Biochemist: The target is the phosphocarrier protein HPr from Burkholderiaceae: MVEASIQINGRWGLNGHESARLAVSAARFASDIVCMANGRSVNGKDVMSVMSLRVRRGTLVRILITGPDEIAALEALSAVLHAQVSS

The starting minibinder is: MSEKELREKVAKLASRWIESEDFNNASALKAFQKLFKKNGIDFSVDPEDEEEEEDEEGYSEADYLLGLMGSLLIYGEKAWKSILKFLKKLNQ

The predicted pose of the binder on its target:
């Protein structure tokens, strides 16, 4: 199991686009991925669930990854979240 | 075009939108609108509207639709049916 805490700094937080980027990337991996914010935990591979967290700019999102490709998954998701900061 | 062809083209557009660093939400929505209109499905949503109600709970219809487009890449047919249902609601 690996985890990361990532602050969402994009203007719109995890809106439809950012949530889709996260979940689509996560869905590529065999590992279980849990996103936690605002006191809730959701399946990080489900776009609408990630959107339901209602992550706004400045919110800290914890990502817990457990599985055979957990390190690769963590790297990929960190890269996705860094890319959304520039939009 | 057939519904199957439409779904395939929409999925391809969604993939480009997700993969592109430069393909913004407003451009994506216009491209989706144009594609659906060719199949007789006309809808209109505003791009993200941050000036008026950005601190309201929930998310815009545009943002919700974009989320469904991303879901299409994960869930296929299930998400497609949700997209069509949502677009039908927008036309009411």
């Amino acid at each position: 199991m690996v985890e990361a805490s990532i602050q969402i700094n994009g203007r719109w937080g995890l809106n439809g686009h950012e949530s889709a980027r996260l979940a689509v990337s996560a869905a590529r991996f065999a590992s279980d991925i849990v996103c936690m914010a605002n006191g809730r935990s959701v399946n990080g591979k489900d776009v609408m669930s990630v959107m339901s967290l209602r992550v706004r700019r400045g919110t800290l999102v914890r990502i817990l990854i457990t599985g055979p490709d957990e390190i690769a998954a963590l790297e990929a998701l960190s890269a996705v979240l860094h890319a959304q900061v520039s939009s | 075009m057939s519904e199957k062809e439409l779904r395939e083209k929409v999925a391809k557009l969604a993939s480009r939108w997700i993969e592109s660093e430069d393909f913004n939400n407003a451009s994506a929505l216009k491209a989706f609108q144009k594609l659906f209109k060719k199949n007789g499905i006309d809808f209109s949503v505003d791009p993200e509207d941050e000036e008026e109600e950005e601190d309201e709970e929930g998310y815009s219809e545009a943002d919700y639709l974009l989320g469904l487009m991303g879901s299409l890449l994960i869930y296929g047919e299930k998400a497609w049916k949700s997209i069509l249902k949502f677009l039908k609601k927008l036309n009411q």

Structural biologist: Every structure and binding outcome here is a model's prediction, and none is an experimental measurement.

Biochemist: The first trial edits the binder with p.Asp49Met, p.Tyr64Arg and p.Leu73Lys. What happens?

Structural biologist: Computed binding goes down, so the starting sequence remains the working design. In binder helix 4, Tyr64 originally rests on target Met48 and Leu73 on target Val24, while Asp49 in helix 3 has no stable contact. The edited binder cannot be placed reliably. Putting charges against those hydrophobic partners is a plausible cause.

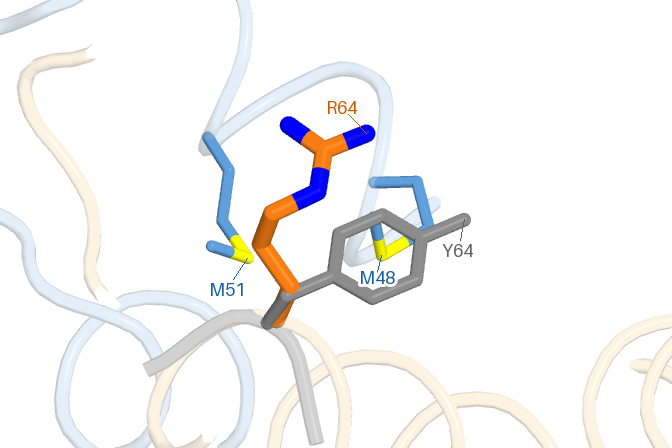
Binder edit p.Tyr64Arg near target Met48 and Met51, with the old side chain gray, the new one orange and target residues blue. The close-ups each come from a single predicted structure, whose polar contacts are dashed; the description keeps to bonds found in a majority of the models.

Biochemist: What about p.Ser20Gln with p.Leu68Gln?

Structural biologist: The pair is predicted to be tolerated, with no gain, and is not kept. Binder loop residue 20 loses a faint contact with target Arg21. In helix 4, Gln68 lies against target Met48 as leucine did, suggesting that this position can accept a polar side chain of similar length.

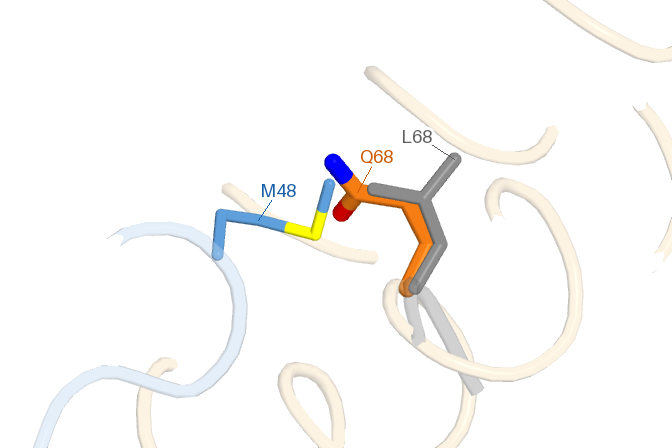
Binder edit p.Leu68Gln beside target Met48.

Biochemist: And p.Ser20Met with p.Glu48Arg?

Structural biologist: Computed binding holds level, and the working design stays. Binder Met20 gains a backbone hydrogen bond to target His17, while binder Asp63 loses its bond to the backbone of target Gly16, so the changes may offset each other. Position 48 in helix 3 stays clear of the target with either charge.

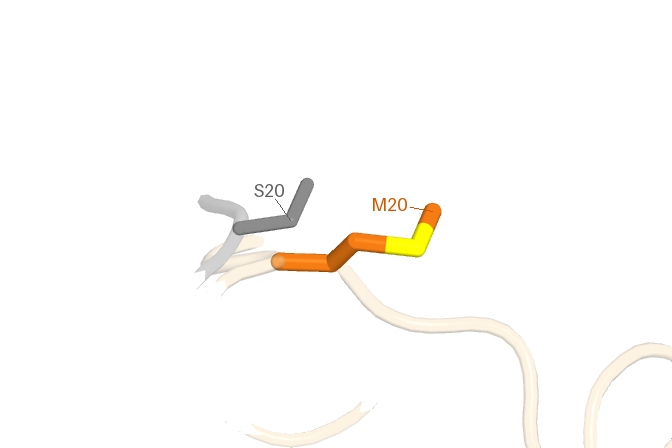
Binder edit p.Ser20Met, with no target residue near enough to draw.

Biochemist: How do p.Glu50Met and p.Gly58Ala fare?

Structural biologist: By the model, the binder is about as likely to bind, and neither is retained. Glu50 in binder helix 3 leans on target Trp12, which methionine only grazes. Loop position 58 brushes target Arg54 before and after. Neither edit builds a substantial contact.

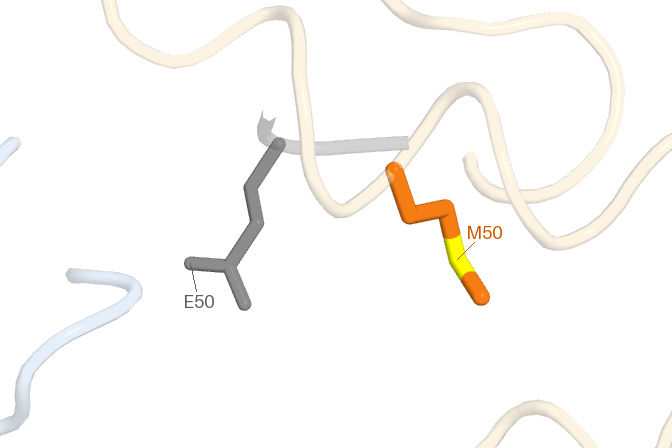
Binder edit p.Glu50Met, with the old binder laid onto the new pose and no target residue in drawing range.

Biochemist: What follows from p.Ile18Met and p.Asp63Trp?

Structural biologist: Computed binding drops sharply, and both are discarded. Ile18 in binder helix 1 normally contacts target Ala20 and Arg21. Asp63 in helix 4 sits against target Asn15 and hydrogen-bonds to the Gly16 backbone. No dependable pose remains. Tryptophan cannot accept that bond as a carboxylate does and may crowd the site, though Met18 could also contribute.

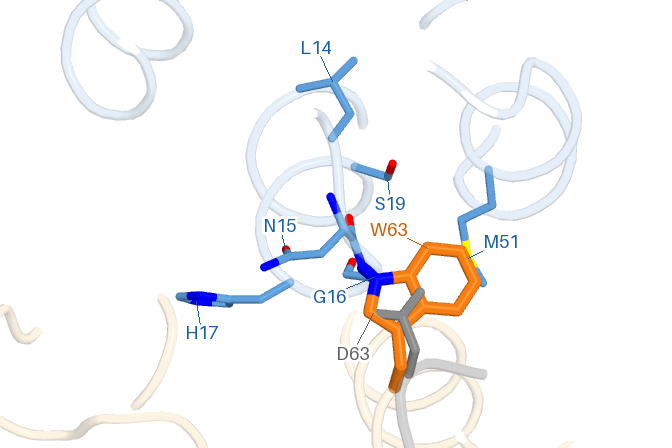
Binder edit p.Asp63Trp among target Leu14, Asn15, Gly16, His17, Ser19 and Met51.

Biochemist: Next come p.Phe23Met, p.Glu48Val and p.Leu73Tyr.

Structural biologist: Together they are predicted to be damaging and are set aside. The model is unsure where this binder sits. Of the original residues, loop Phe23 and helical Glu48 have no persistent contact, while Leu73 covers target Val24. Both replacements of Leu73 occur in weaker designs, hinting that a moderate aliphatic side chain suits it.

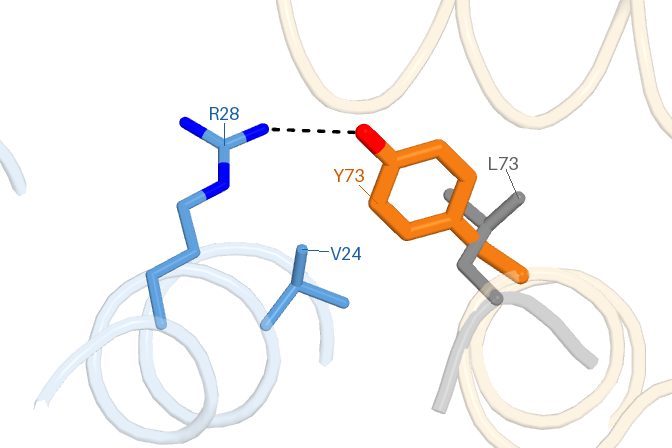
Binder edit p.Leu73Tyr near target Val24 and Arg28.

Biochemist: What do p.Asp49Pro, p.Glu50Ser and p.Glu54Gln do?

Structural biologist: Computed binding hardly moves, so the working design stands. Shortening binder residue 50 removes its contact with target Trp12, but Gln54 in the following loop takes up that partner. Position 49 still makes no lasting contact. This acidic stretch seems permissive, even of proline.

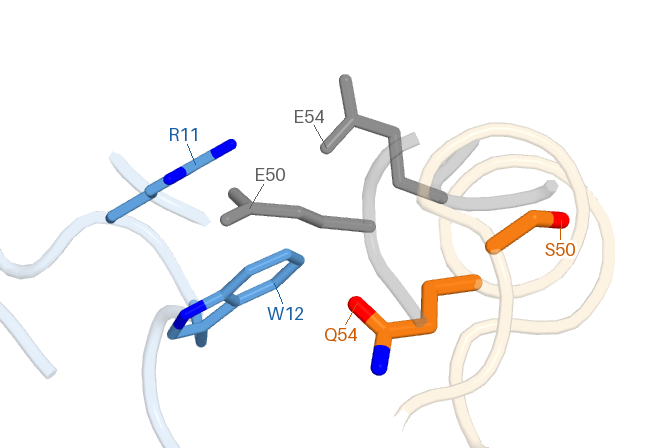
Binder edits p.Glu54Gln and p.Glu50Ser near target Arg11 and Trp12.

Biochemist: And p.Tyr59Glu, p.Gly67Trp and p.Leu68Val?

Structural biologist: That binder is far less likely to bind, by the model, and is dropped. Originally, its loop Tyr59 rests on target Met51 and its Leu68 on target Met48. Gly67 in helix 4 lies close to target Gly16, Val47, Met48 and Met51. The new pose is uncertain. Tryptophan probably cannot fit in glycine's space, but losing the tyrosine ring or shortening residue 68 may also hurt.

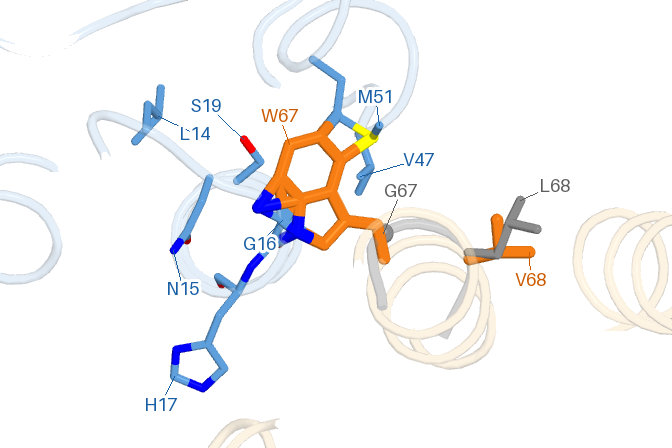
Binder edits p.Gly67Trp and p.Leu68Val, with target residues including Gly16, Val47 and Met51.

Biochemist: What about p.Asp49Met with p.Gly58Tyr?

Structural biologist: They are predicted to be tolerated, without earning a place in the working design. Binder Met49 just reaches target Asn15, and Tyr58 gives up glycine's light touch on target Arg54. Since Met49 is acceptable here, the first trial's loss more likely comes from the helix 4 edits.

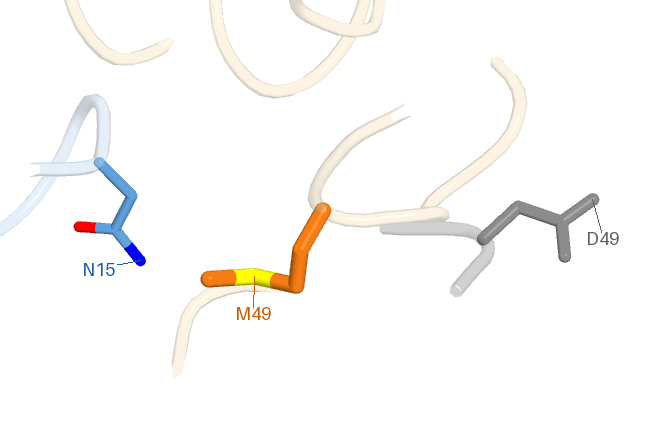
Binder edit p.Asp49Met near target Asn15, with the old binder laid onto the new pose.

Biochemist: How does the binder take p.Gly58Trp, p.Asp63Tyr and p.Ile74Phe?

Structural biologist: Computed binding falls steeply, and none is kept. Ile74 in binder helix 4 normally nestles against target Ala23, Val24 and Ala27, but this variant has no trustworthy placement. Phenylalanine may be too large there, and Tyr63 removes the carboxylate that bonds to target Gly16. Position 58 is a weaker suspect, having already accepted a ring.

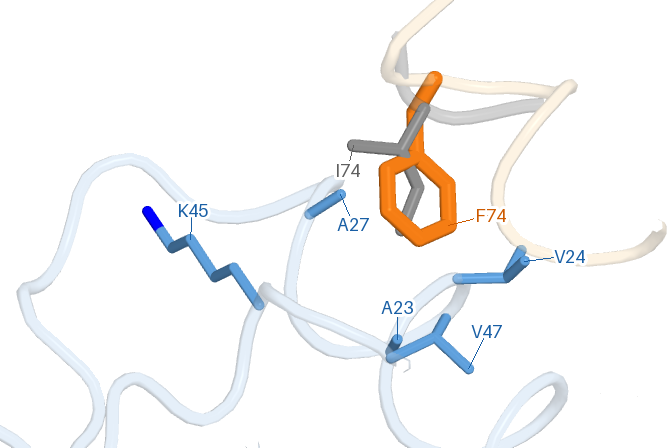
Binder edit p.Ile74Phe beside target Ala23, Val24, Ala27, Lys45 and Val47.

Biochemist: What comes of p.Asn25Asp with p.Leu68Met?

Structural biologist: Computed binding goes up, and this becomes the working design. In binder helix 2, Asn25 only skims target Asn15 and His17, whereas Asp25 packs against His17 and hydrogen-bonds to it. Met68 touches target Met48 more lightly than leucine, but binder Tyr64 gains contact with target Met51, and binder Tyr59 with target Asn15. A carboxylate suits a histidine partner, though neither edit is tested alone.

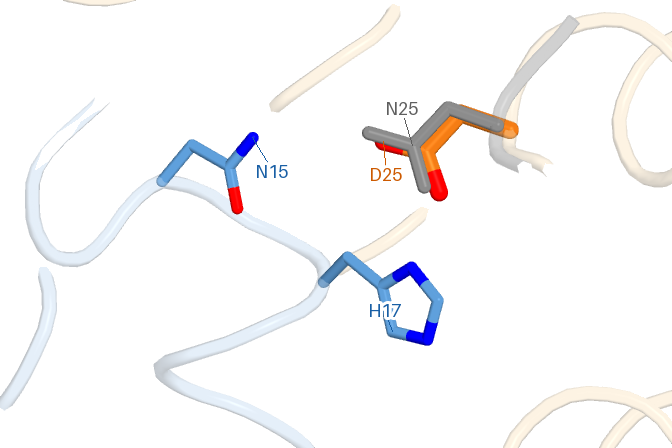
Binder edit p.Asn25Asp beside target Asn15 and His17.

Biochemist: Then p.Glu51Val and p.Gly58Glu?

Structural biologist: Computed binding is essentially unchanged, and they are left out. Residue 51 in binder helix 3 loses a marginal contact with target Trp12. Glu58 only brushes target Arg54, despite their opposite charges. That arginine trades a hydrogen bond with the binder's Glu56 backbone for one with its Tyr64.

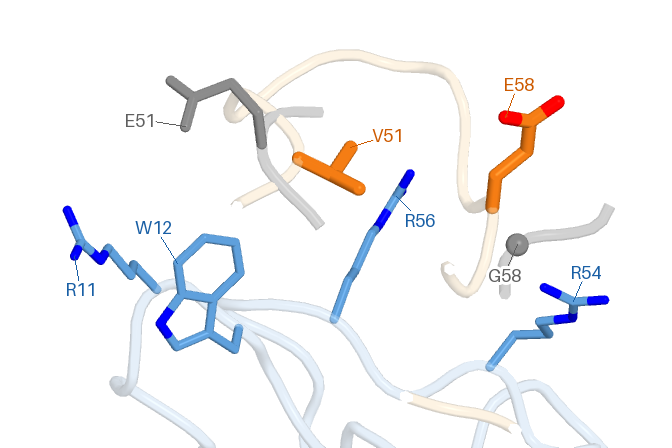
Binder edits p.Gly58Glu and p.Glu51Val near target Arg11, Trp12, Arg54 and Arg56.

Biochemist: What is the result of p.Glu52Ile with p.Asp63Thr?

Structural biologist: The model makes this binder less likely to bind, so it is not adopted. Its previously idle loop position 52 now meets target Arg54. Thr63 contacts target Met51 instead of bonding to the Gly16 backbone, and binder Asp25 loses target His17, which takes bonds from the binder's backbone instead. The added packing apparently cannot repay the lost side-chain bonds.

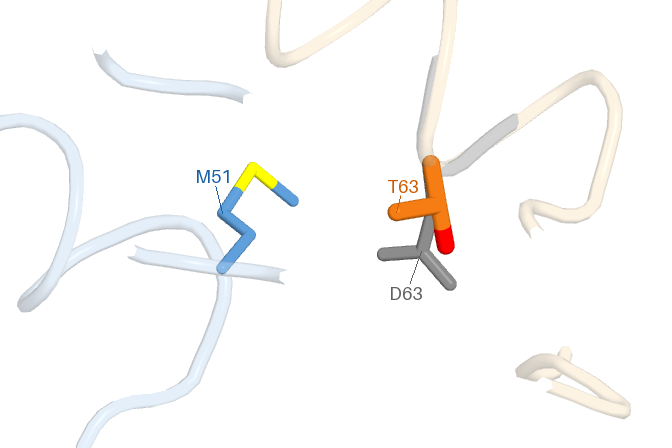
Binder edit p.Asp63Thr beside target Met51, with the old binder laid onto the new pose.

Biochemist: And p.Trp17Gln with p.Gly70Met?

Structural biologist: These are predicted to be severely damaging and go no further. In the working design, Trp17 of helix 1 hydrogen-bonds to target His17 and covers both His17 and Ala20. Binder Gly70 in helix 4 lies close to target Ala20, Val24 and Val47. The variant finds no convincing pose, perhaps because glutamine lacks the broad ring, methionine props the surfaces apart, or both.

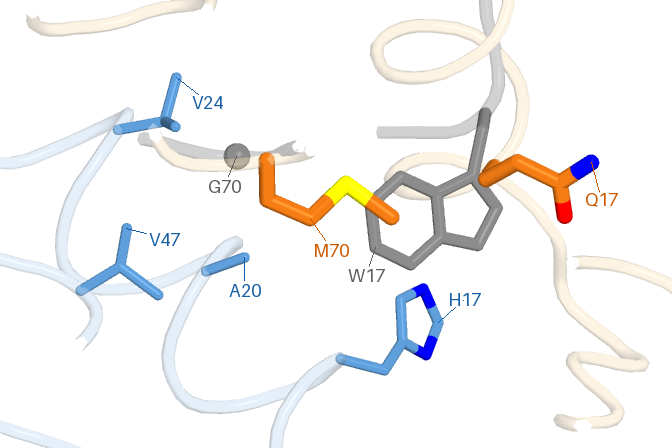
Binder edits p.Gly70Met and p.Trp17Gln near target His17, Ala20, Val24 and Val47.

Biochemist: What about p.Asp55Asn and p.Tyr59Phe?

Structural biologist: Computed binding declines, leaving the working design as it is. Binder loop residue 55 has no regular partner either way. Tyr59 hydrogen-bonds to the backbones of target Leu14 and Met51. Phenylalanine lacks the hydroxyl and lies against target Met48, Met51 and Ser52, while binder Asp25 loses its bond to target His17. I infer that the hydroxyl helps position the binder.

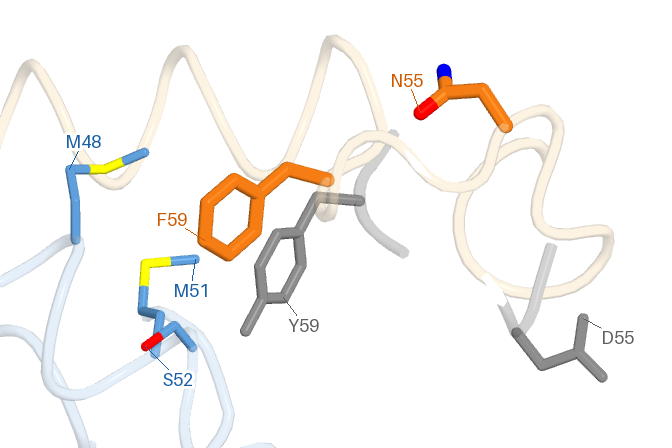
Binder edits p.Tyr59Phe and p.Asp55Asn with target Met48, Met51 and Ser52, the old binder laid onto the new pose.

Biochemist: How do p.Phe23Met and p.Asp25Ser turn out?

Structural biologist: The pair is predicted to be advantageous, and both join the working design. Binder Met23 grazes target His17 just as phenylalanine does. Ser25 keeps the hydrogen bond to that histidine with less packing, so a negative charge seems unnecessary there. The contacts do not explain the gain.

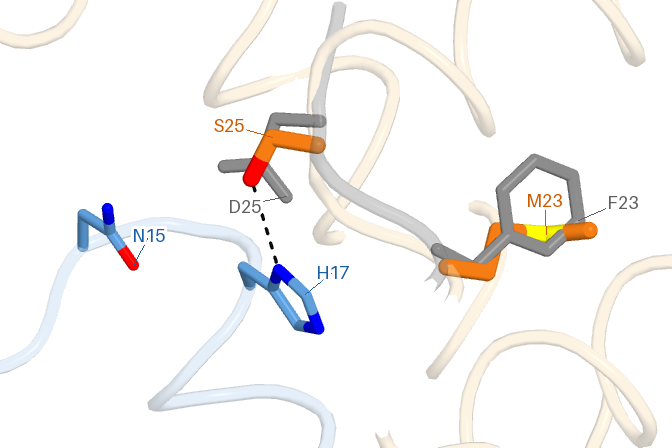
Binder edits p.Asp25Ser and p.Phe23Met near target Asn15 and His17.

Biochemist: What happens with p.Arg7Gln, p.Ser27Asp and p.Glu50Met?

Structural biologist: This binder is more likely to bind, by the model, and all three are carried forward. Its positions 7 and 27, in helices 1 and 2, stay off the target, and Met50 only skims target Trp12. Elsewhere, binder Tyr64 gains a hydrogen bond to target Arg54, and binder Met68 settles against target Met48. The effect may be indirect, and Met50 brings no gain in its earlier pairing.

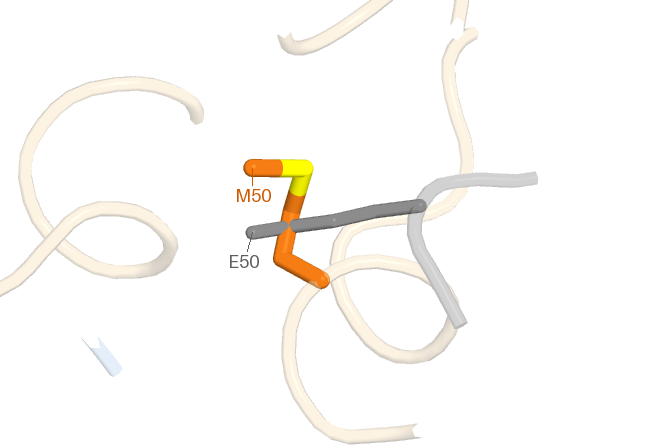
Binder edit p.Glu50Met, with no target residue close enough to show.

Biochemist: And p.Ile18Val with p.Gln33Ile?

Structural biologist: Computed binding goes down a long way, and both are rejected. Binder Val18 still touches target Ala20, Arg21 and Val24, as isoleucine does, and position 33 in helix 2 engages nothing steadily. However, binder Tyr64 loses target Met51 and Arg54. A shorter side chain at 18 might shift the fit, but the contacts hardly explain so large a loss.

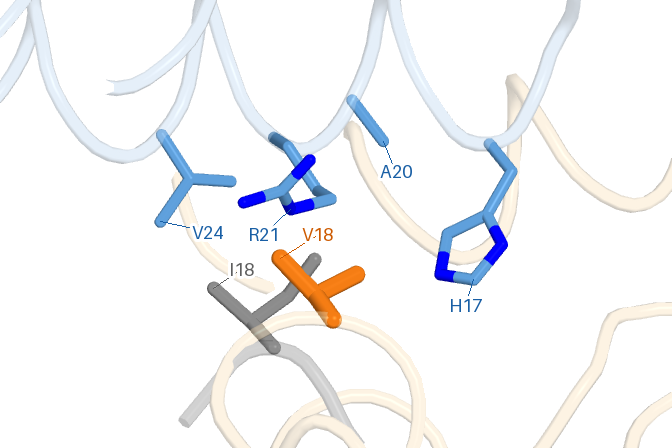
Binder edit p.Ile18Val beside target His17, Ala20, Arg21 and Val24.

Biochemist: Which design is best overall?

Structural biologist: The working design, which differs from the start by p.Arg7Gln, p.Phe23Met, p.Asn25Ser, p.Ser27Asp, p.Glu50Met and p.Leu68Met. Its computed binding is far higher, and its interface is predicted with confidence.

Its sequence is: MSEKELQEKVAKLASRWIESEDMNSADALKAFQKLFKKNGIDFSVDPEDMEEEEDEEGYSEADYLLGMMGSLLIYGEKAWKSILKFLKKLNQ

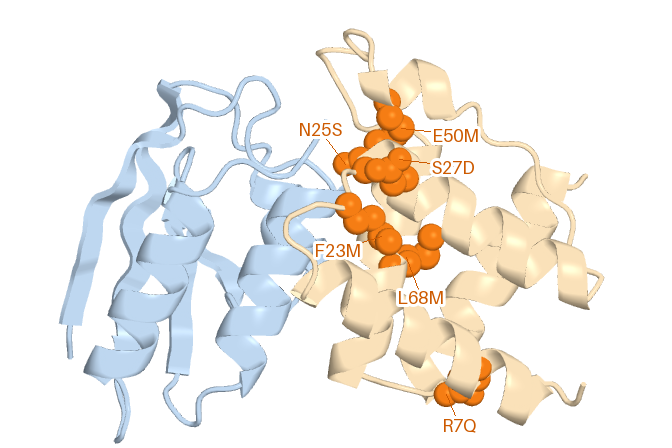
The final complex, with the target pale blue, the binder pale orange and side chains that differ from the start as orange spheres.

Biochemist: So what does this target want from a binder?

Structural biologist: The predictions favor close hydrophobic packing with well-placed hydrogen bonds. Binder Ile18, Leu73 and Ile74 supply aliphatic cover for the target helix bearing Ala20, Val24 and Ala27. Target His17 suits a broad ring at binder Trp17 and a small hydrogen-bonding residue at 25, such as serine or aspartate.

Around target Met48 and Met51, they favor binder tyrosines at 59 and 64, which both pack and hydrogen-bond, and a flexible residue such as methionine at 68. Binder Asp63 bonds to the target's Gly16 backbone. Binder Tyr75 bonds to target Asp46, though no trial varies it.

The predictions argue against bulk at the binder's Gly67 and Gly70, replacing Asp63 or Ile18, removing Trp17's ring or Tyr59's hydroxyl, positive charge at 64 or 73, and aromatic rings at 73 or 74. Each warning rests on combined edits, so individual blame is inferred. Binder positions 20, 48 to 51 and 58 look more forgiving.